# Side-chain replacements in a minibinder against a Streptomyces anti-sigma factor antagonist

A surface that mixes carboxylates with exposed hydrophobic groups poses a double problem: a binder must cover the nonpolar patches without stripping water from charges it cannot pair. The site considered here, on an anti-sigma factor antagonist from Streptomyces, is such a surface, with aspartates lying among aromatic and aliphatic side chains on loops and helices.

Target sequence: MPSPRTRTSRHSAADTYQMSGVTVVELHGDIDVLTAPVVRAHLHDVTAYTGCVLLVDLRPVTFFDCSGLAVLVDAHQRTAAVGGCLAVVCDNALILDLMSWTQTRTLIQPTATLDQALAWLHPSAPSLQAG

Starting binder sequence: NKKKKKEEKAEILDELIEELKELFQENFEVALAIDQLDDSDDSDESRKEREEYIEEYREMKVELRELAREIQKVLKEIKEEEEED

Folding the sequences together gives this model.
């Protein structure tokens, strides 16, 4: 049974919803040179406040290249600049390899599941998962 | 000759992975060219050149998807042979 979600927007490449104080951006379809600018603009919008907590879920993505990776690196830098956090969910071996080849995997630190990403975002706040 | 067959598949996998890395690198270079034309003048010539790079980019996506499929196929075959051991 899927978890309850409050959906805030739907784009051709992204669905955005809130989960326990975390903004979840679920990417789907092709994330490439043509769609990356739209995704980048959307991630900019959801990180426009101090202390934002962002989770980007790559599991529904069907194609991903260096244009998509650049968007993730930018989101990481932007969330860090406003004292926020970024978590990335990815279980696709080729995308993970791309992160390794470009030496961005240690920066992004993707997790395989949503639960792992949520735990990473709040390691010292156990009441978040209970609430 | 299980050891020799496994070594042949590992060599094939290594070659496919190297090809994939090279193709991602070329794909990125084409993506940068597309971005530069977005920042250049807004002439008909610039728009036509950009569309030609976009078509090249689309062709590379087909190659990337096919290569990814081949890699997954070889990985699955290697895994199945290891389970038989």
């Amino acid at each position: 049974m899927p978890s309850p979600r409050t959906r805030t927007s739907r784009h051709s490449a992204a669905d955005t919803y809130q989960m326990s104080g975390v903004t979840v951006v679920e990417l789907h379809g092709d994330i490439d040179v043509l769609t990356a600018p739209v995704v980048r603009a959307h991630l900019h919008d959801v990180t426009a406040y101090t202390g934002c907590v962002l989770l980007v879920d790559l599991r529904p993505v069907t194609f991903f290249d260096c244009s998509g990776l650049a968007v993730l690196v930018d989101a990481h830098q932007r969330t860090a600049a406003v004292g926020g956090c970024l978590a990335v969910v990815c279980d696709n071996a080729l995308i993970l390899d791309l992160m390794s080849w470009t030496q961005t995997r240690t920066l992004i630190q993707p997790t395989a599941t949503l639960d792992q990403a949520l735990a990473w975002l709040h390691p010292s706040a156990p009441s978040l998962q209970a609430g | 000759n299980k050891k020799k067959k496994k070594e042949e598949k590992a060599e094939i996998l290594d070659e496919l992975i190297e090809e994939l890395k090279e193709l991602f690198q070329e794909n990125f270079e084409v993506a940068l060219a597309i971005d530069q034309l977005d920042d250049s003048d807004d002439s008909d010539e610039s728009r036509k050149e950009r569309e030609e790079y976009i078509e090249e980019y689309r062709e590379m996506k087909v190659e990337l998807r096919e290569l990814a499929r081949e890699i997954q196929k070889v990985l699955k075959e290697i895994k199945e042979e290891e389970e038989e051991d």

The 85-residue binder faces the target with two helices. Each trial applies one or more replacements to the incumbent, the best design so far, and is compared with it. All structures and binding effects are computational predictions rather than measurements.

## Trial 1: K61R

With K61R, the design ranks far worse. Lys61, on binder helix 2, forms salt bridges with target Asp30 and Asp32 and packs against Phe63, whereas the arginine variant has no reliable pose. Because the charge is conserved, the bulkier guanidinium group may fit poorly where the compact amine sits.

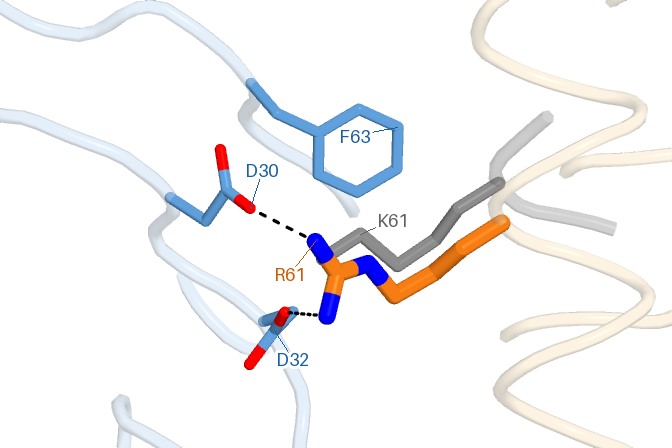
K61R beside target Asp30, Asp32 and Phe63, with the old side chain gray, the new one orange and target residues blue. Only one of the repeated predictions is pictured each time, with dashes for its possible hydrogen bonds; only those that persist from model to model count as bonds in the text.

## Trial 2: A68V

A68V comes out behind in the prediction. Ala68 on helix 2 only grazes target Leu94, and valine packs against it. The added contact does not explain the loss, though valine's lower helix propensity could contribute.

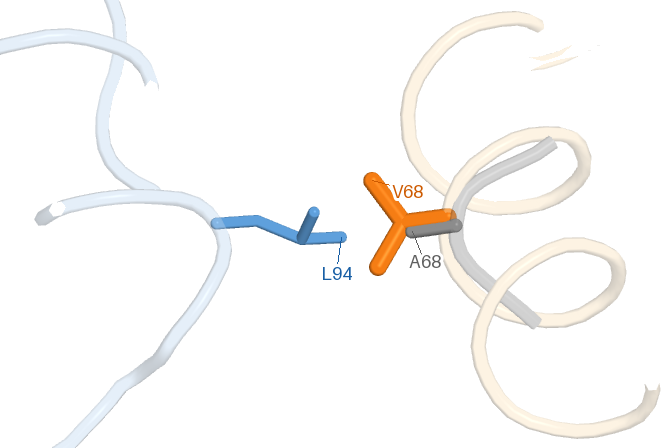
A68V with target Leu94.

## Trial 3: L20K, Y57D and K61L

Together, L20K, Y57D and K61L rank far worse, and no dependable complex is modelled. In the incumbent, Leu20 on helix 1 rests on target Trp101, while Tyr57 on helix 2 hydrogen-bonds to target Asp65 and the Val33 backbone. The variant alters both residues, brings a carboxylate toward an acidic patch and removes the Lys61 salt bridges; these effects cannot be separated.

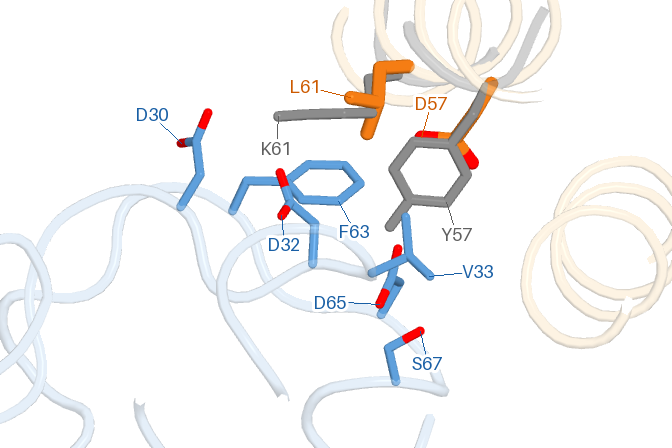
Y57D and K61L laid onto the incumbent's pose, near target Asp30, Asp32, Val33, Phe63 and Asp65.

## Trial 4: K21M

The predicted effect of K21M is negative. Lys21 on helix 1 lies against target Trp101, and methionine reaches Leu98 as well. However, binder Ile17, Leu20 and Phe24 all lose contact with Trp101, suggesting that the local gain disturbs the packing around the indole.

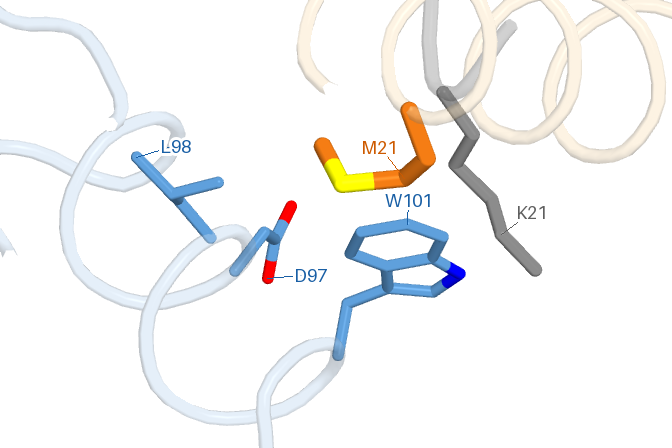
K21M with target Asp97, Leu98 and Trp101.

## Trial 5: F24G, R58F and K61L

Combining F24G, R58F and K61L puts the design far behind in the prediction, without a credible pose. Glycine deletes the helix 1 ring that packs on target Asp65, Leu98 and Trp101, and leucine cannot pair with aspartates as Lys61 does. Either loss could matter more than the change at Arg58, which scarcely reaches target Leu34.

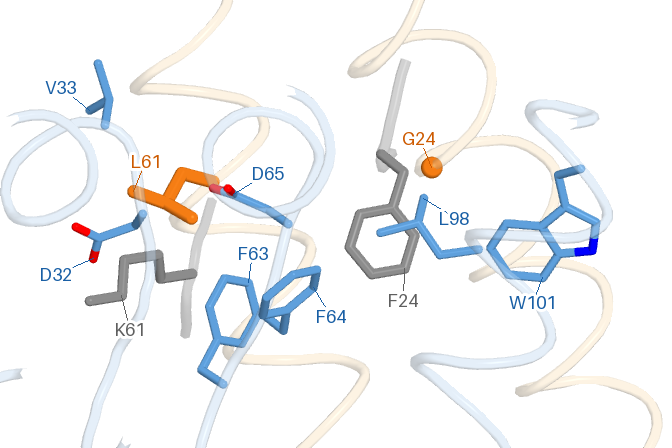
K61L and F24G with target Asp32, Phe63, Asp65, Leu98 and Trp101.

## Trial 6: I17A, F24M and K61E

The variant carrying I17A, F24M and K61E ranks far worse and cannot be placed with confidence. Binder Ile17 and Phe24 both touch target Trp101 before replacement. Glutamate at position 61 would face target Asp30 and Asp32, so repulsion is a plausible cause, although it is not isolated here.

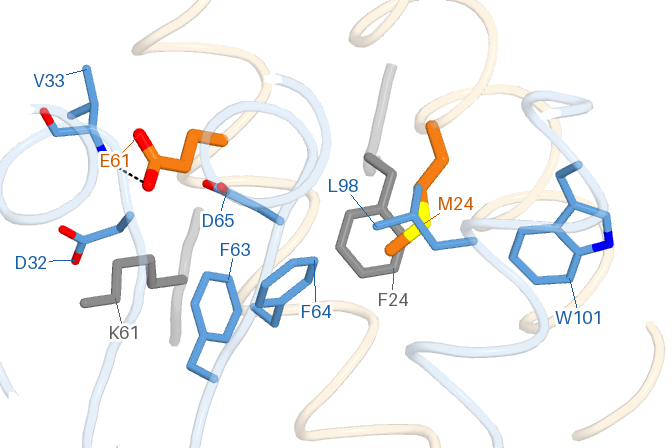
F24M and K61E with target Asp32, Phe63, Asp65, Leu98 and Trp101.

## Trial 7: Y57H

The modelled interface improves with Y57H. Histidine gives up the tyrosine's hydrogen bonds to target Val33 and Asp65, but still packs on Asp32 and Val33 and adds Leu34. Elsewhere, binder Asn27 gains a hydrogen bond to Asp65 and Phe24 reaches target Leu94. The shorter ring may let the helices settle more favorably, and this design becomes the incumbent.

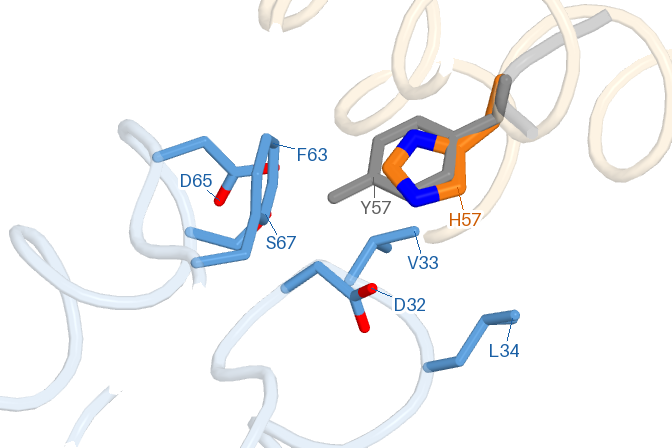
Y57H with target Asp32, Val33, Leu34 and Asp65.

## Trial 8: K21R

K21R leaves the ranking essentially unchanged. Arginine lies on target Trp101 as lysine does, consistent with either long, cationic side chain suiting the indole. Binder Phe24 loses its contact with target Leu94, and Lys21 is retained.

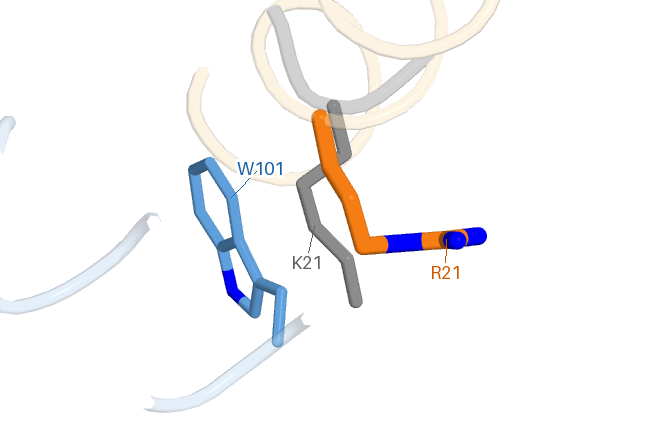
K21R with target Trp101.

## Trial 9: F24Y, H57Y and R65P

With F24Y, H57Y and R65P, the modelled interaction gets weaker. Tyr24 keeps the phenylalanine's partners, and Tyr57 recovers its earlier hydrogen bonds, reversing a favorable replacement. Proline still touches target Phe63 but forfeits the salt bridge from binder Arg65 to target Asp30, and may distort helix 2. Binder Ile54 also leaves target Leu34. No single replacement can be blamed.

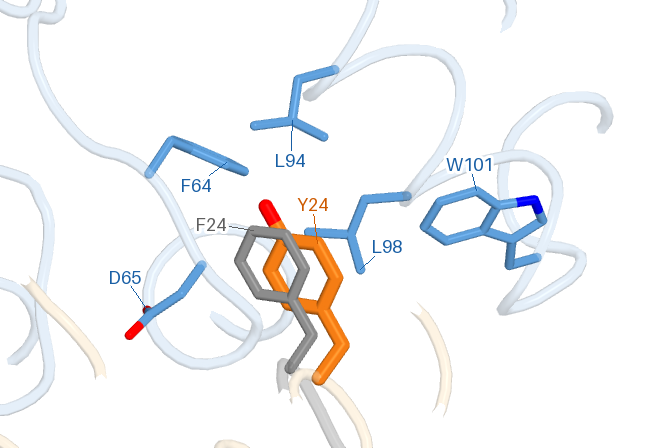
F24Y with target Asp65, Leu94, Leu98 and Trp101.

## Trial 10: I17L, K21F and I34V

The set I17L, K21F and I34V ranks far worse, yielding no trustworthy pose. Positions 17 and 21 flank target Trp101, while binder Ile34, further along helix 1, packs on target Val33. Two replacements are conservative and the third trades a flexible cation for a rigid ring, but the responsible change is unknown.

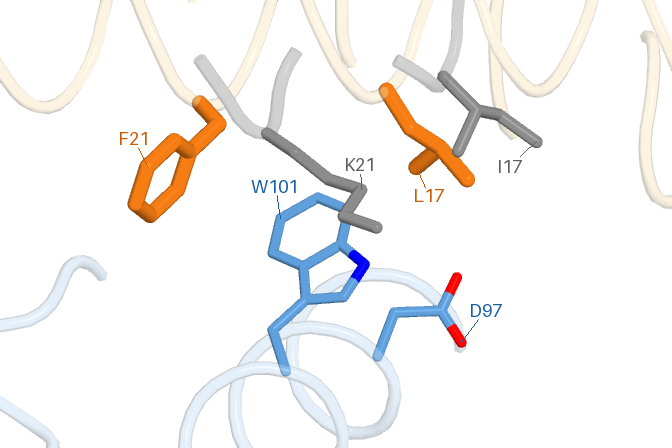
I17L and K21F with target Asp97 and Trp101.

## Trial 11: I54V

I54V comes out far behind in the prediction. Ile54 on helix 2 packs against target Leu34, and with valine the pose becomes uncertain. The isoleucine's reach may be needed here, although the contacts alone do not explain so large an effect from one methylene group.

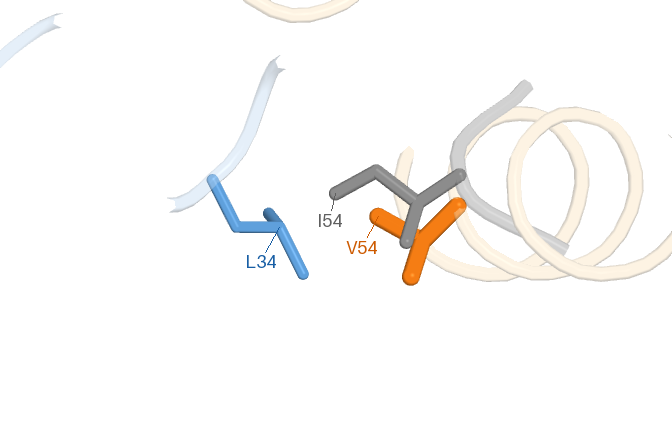
I54V with target Leu34.

## Trial 12: I17R, A31N and R58Q

The predicted effect of I17R, A31N and R58Q is positive. Arg17 exchanges the isoleucine's packing on target Trp101 for a salt bridge with Asp97. Asn31 on helix 1 keeps the alanine's contact with target Val33 and adds hydrogen bonds to Asp65 and Ser67. Gln58 merely brushes target Leu34, where arginine has no steady contact. The new polar pairings offer a likely explanation, though neither is tested alone. All three replacements are carried forward.

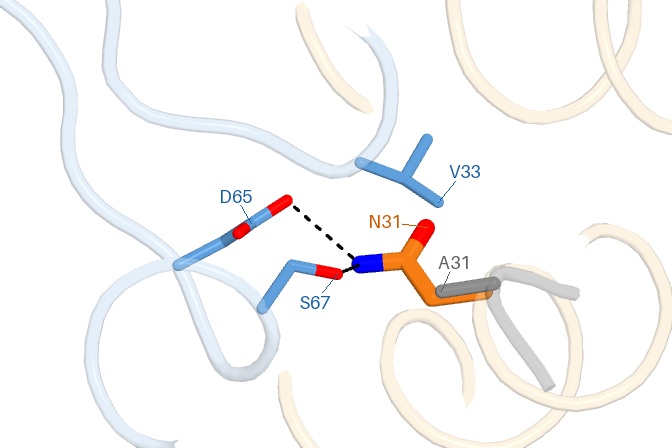
A31N with target Val33, Asp65 and Ser67.

## Trial 13: N31Q, D35Y and L64A

The modelled interface deteriorates with N31Q, D35Y and L64A. Gln31 preserves the asparagine's hydrogen bonds and adds one to the backbone of target Ser67, while Tyr35 packs on target Val33, which binder Asp35 hardly meets. On helix 2, alanine still touches target Phe63 but offers less surface than Leu64. That reduction may outweigh the additions, as may the loss of binder Asn27 packing on target Asp65.

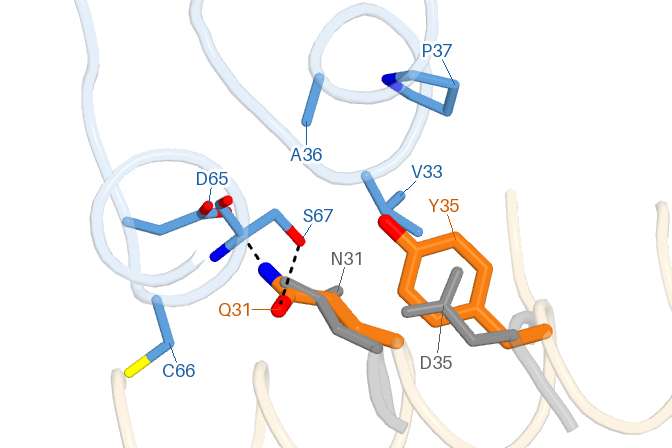
N31Q and D35Y with target Val33, Asp65 and Ser67.

## Trial 14: K61D

Under K61D, the modelled interaction gets much weaker. The salt bridges to target Asp30 and Asp32 disappear, and the new carboxylate sits near target Asp32 and Asp65. Binder Asn27 also loses its hydrogen bond to Asp65. Charge repulsion is the likely cause; taken with the arginine result, this suggests that the position needs both the charge and the shape of lysine.

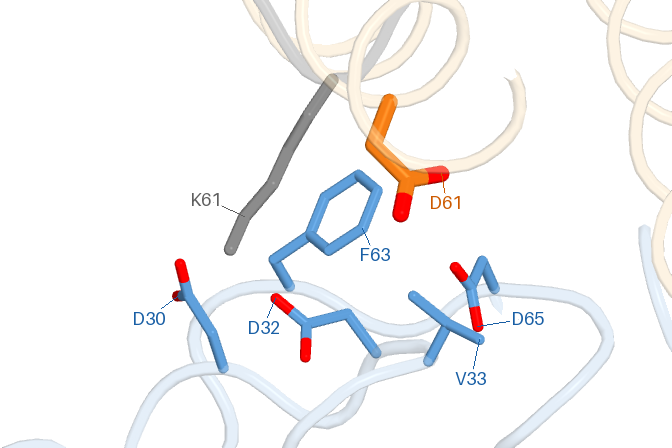
K61D with target Asp30, Asp32, Phe63 and Asp65.

## Trial 15: K21Y, K61F and R65Y

Introducing K21Y, K61F and R65Y makes the design rank far worse, with no convincing pose. Aromatic rings replace the lysine on target Trp101 and both helix 2 cations that pair with target Asp30. The rings could in principle pack on Phe63, but would presumably leave the neighboring carboxylates uncompensated.

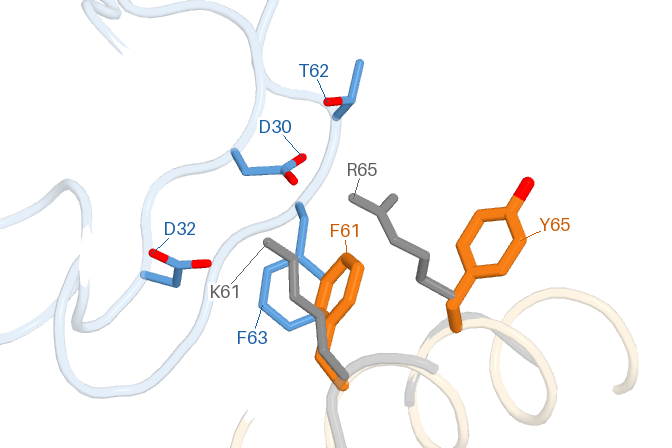
K61F and R65Y laid onto the incumbent's pose, near target Asp30, Asp32 and Phe63.

## Trial 16: I54L

I54L ranks worse. Leucine packs on target Leu34 just as isoleucine does, so the contacts give no explanation. Since valine is also disfavored, both the length and the branching of isoleucine probably matter.

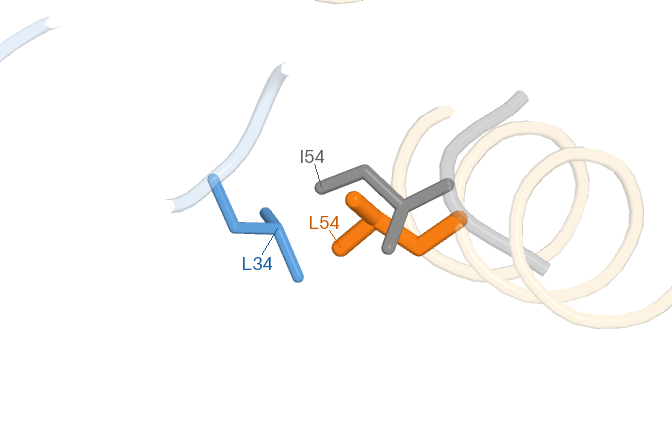
I54L with target Leu34.

## Trial 17: L64K

For L64K, the predicted effect is negative. Lysine maintains contact with target Phe63, but binder Asn27 loses its hydrogen bond to target Asp65. A full-sized nonpolar side chain seems to suit this position, in keeping with the earlier variant containing alanine.

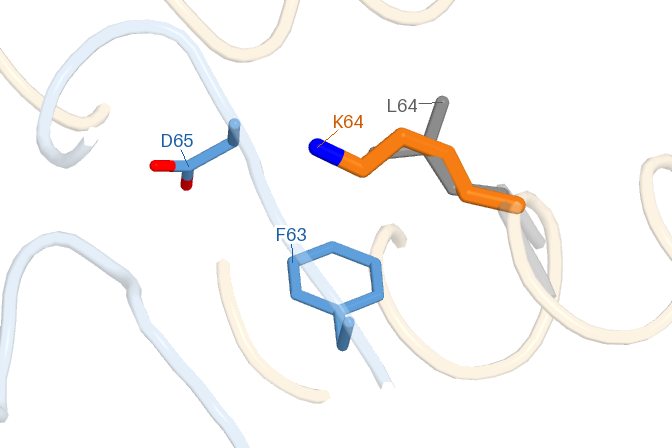
L64K with target Phe63 and Asp65.

## Trial 18: F24H

F24H comes out ahead in the prediction and becomes the incumbent. Histidine retains packing on target Asp65 and Leu98 but no longer touches Trp101, and binder His57 loses a hydrogen bond to target Asp32. Added contacts therefore do not explain the gain; a smaller, polar ring may be better tolerated beside the Asp65 carboxylate.

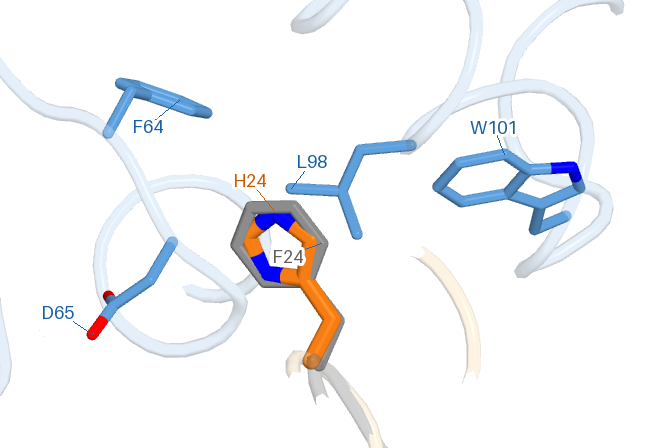
F24H with target Asp65, Leu98 and Trp101.

## Trial 19: K21R

Applied to the new incumbent, K21R has no appreciable predicted effect. Arginine again takes over the lysine's packing on target Trp101, and the incumbent stands.

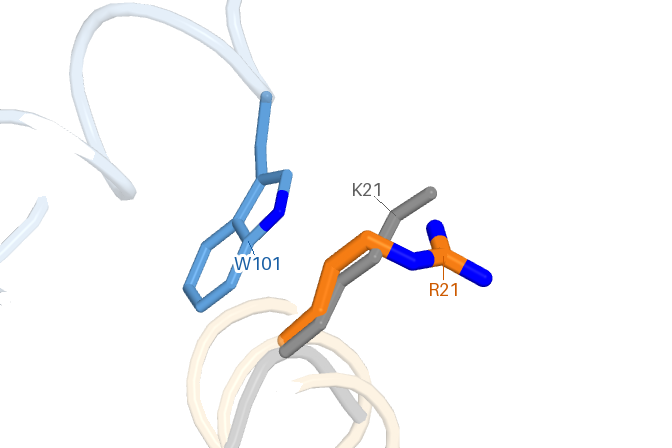
K21R alongside target Trp101.

## The final design and what the target favors

The best design is that of trial 18, which carries I17R, F24H, A31N, Y57H and R58Q. It ranks far better than the start, and its interface is predicted with confidence.

Final binder sequence: NKKKKKEEKAEILDELREELKELHQENFEVNLAIDQLDDSDDSDESRKEREEYIEEHQEMKVELRELAREIQKVLKEIKEEEEED

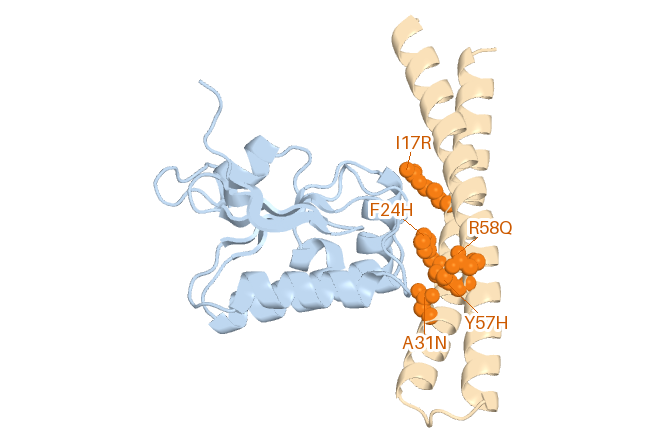
The final complex, with the target pale blue, the binder pale orange and side chains that differ from the start as orange spheres.

On binder helix 2, the predictions favor Lys61 and Arg65 against target Asp30, with the lysine also pairing with Asp32. They prefer Leu64 on target Phe63, isoleucine at position 54 on target Leu34, and histidine over tyrosine at position 57 beside target Val33.

On helix 1, they favor polar partners around target Asp65: His24, Asn27 and Asn31, the last also bonding to Ser67. Arg17 pairs with target Asp97, although its benefit, like that of Asn31, is seen only in combination. Binder Leu20 and a lysine or arginine at position 21 cover target Trp101, while binder Phe28 and Ile34 pack on target Cys66 and Val33, respectively.

The predictions argue most strongly against replacing Lys61, whether by an acid or by arginine, and against shortening Ile54. They also disfavor lysine at position 64, and methionine at 21 and valine at 68, even though each of the last two adds hydrophobic contact of its own.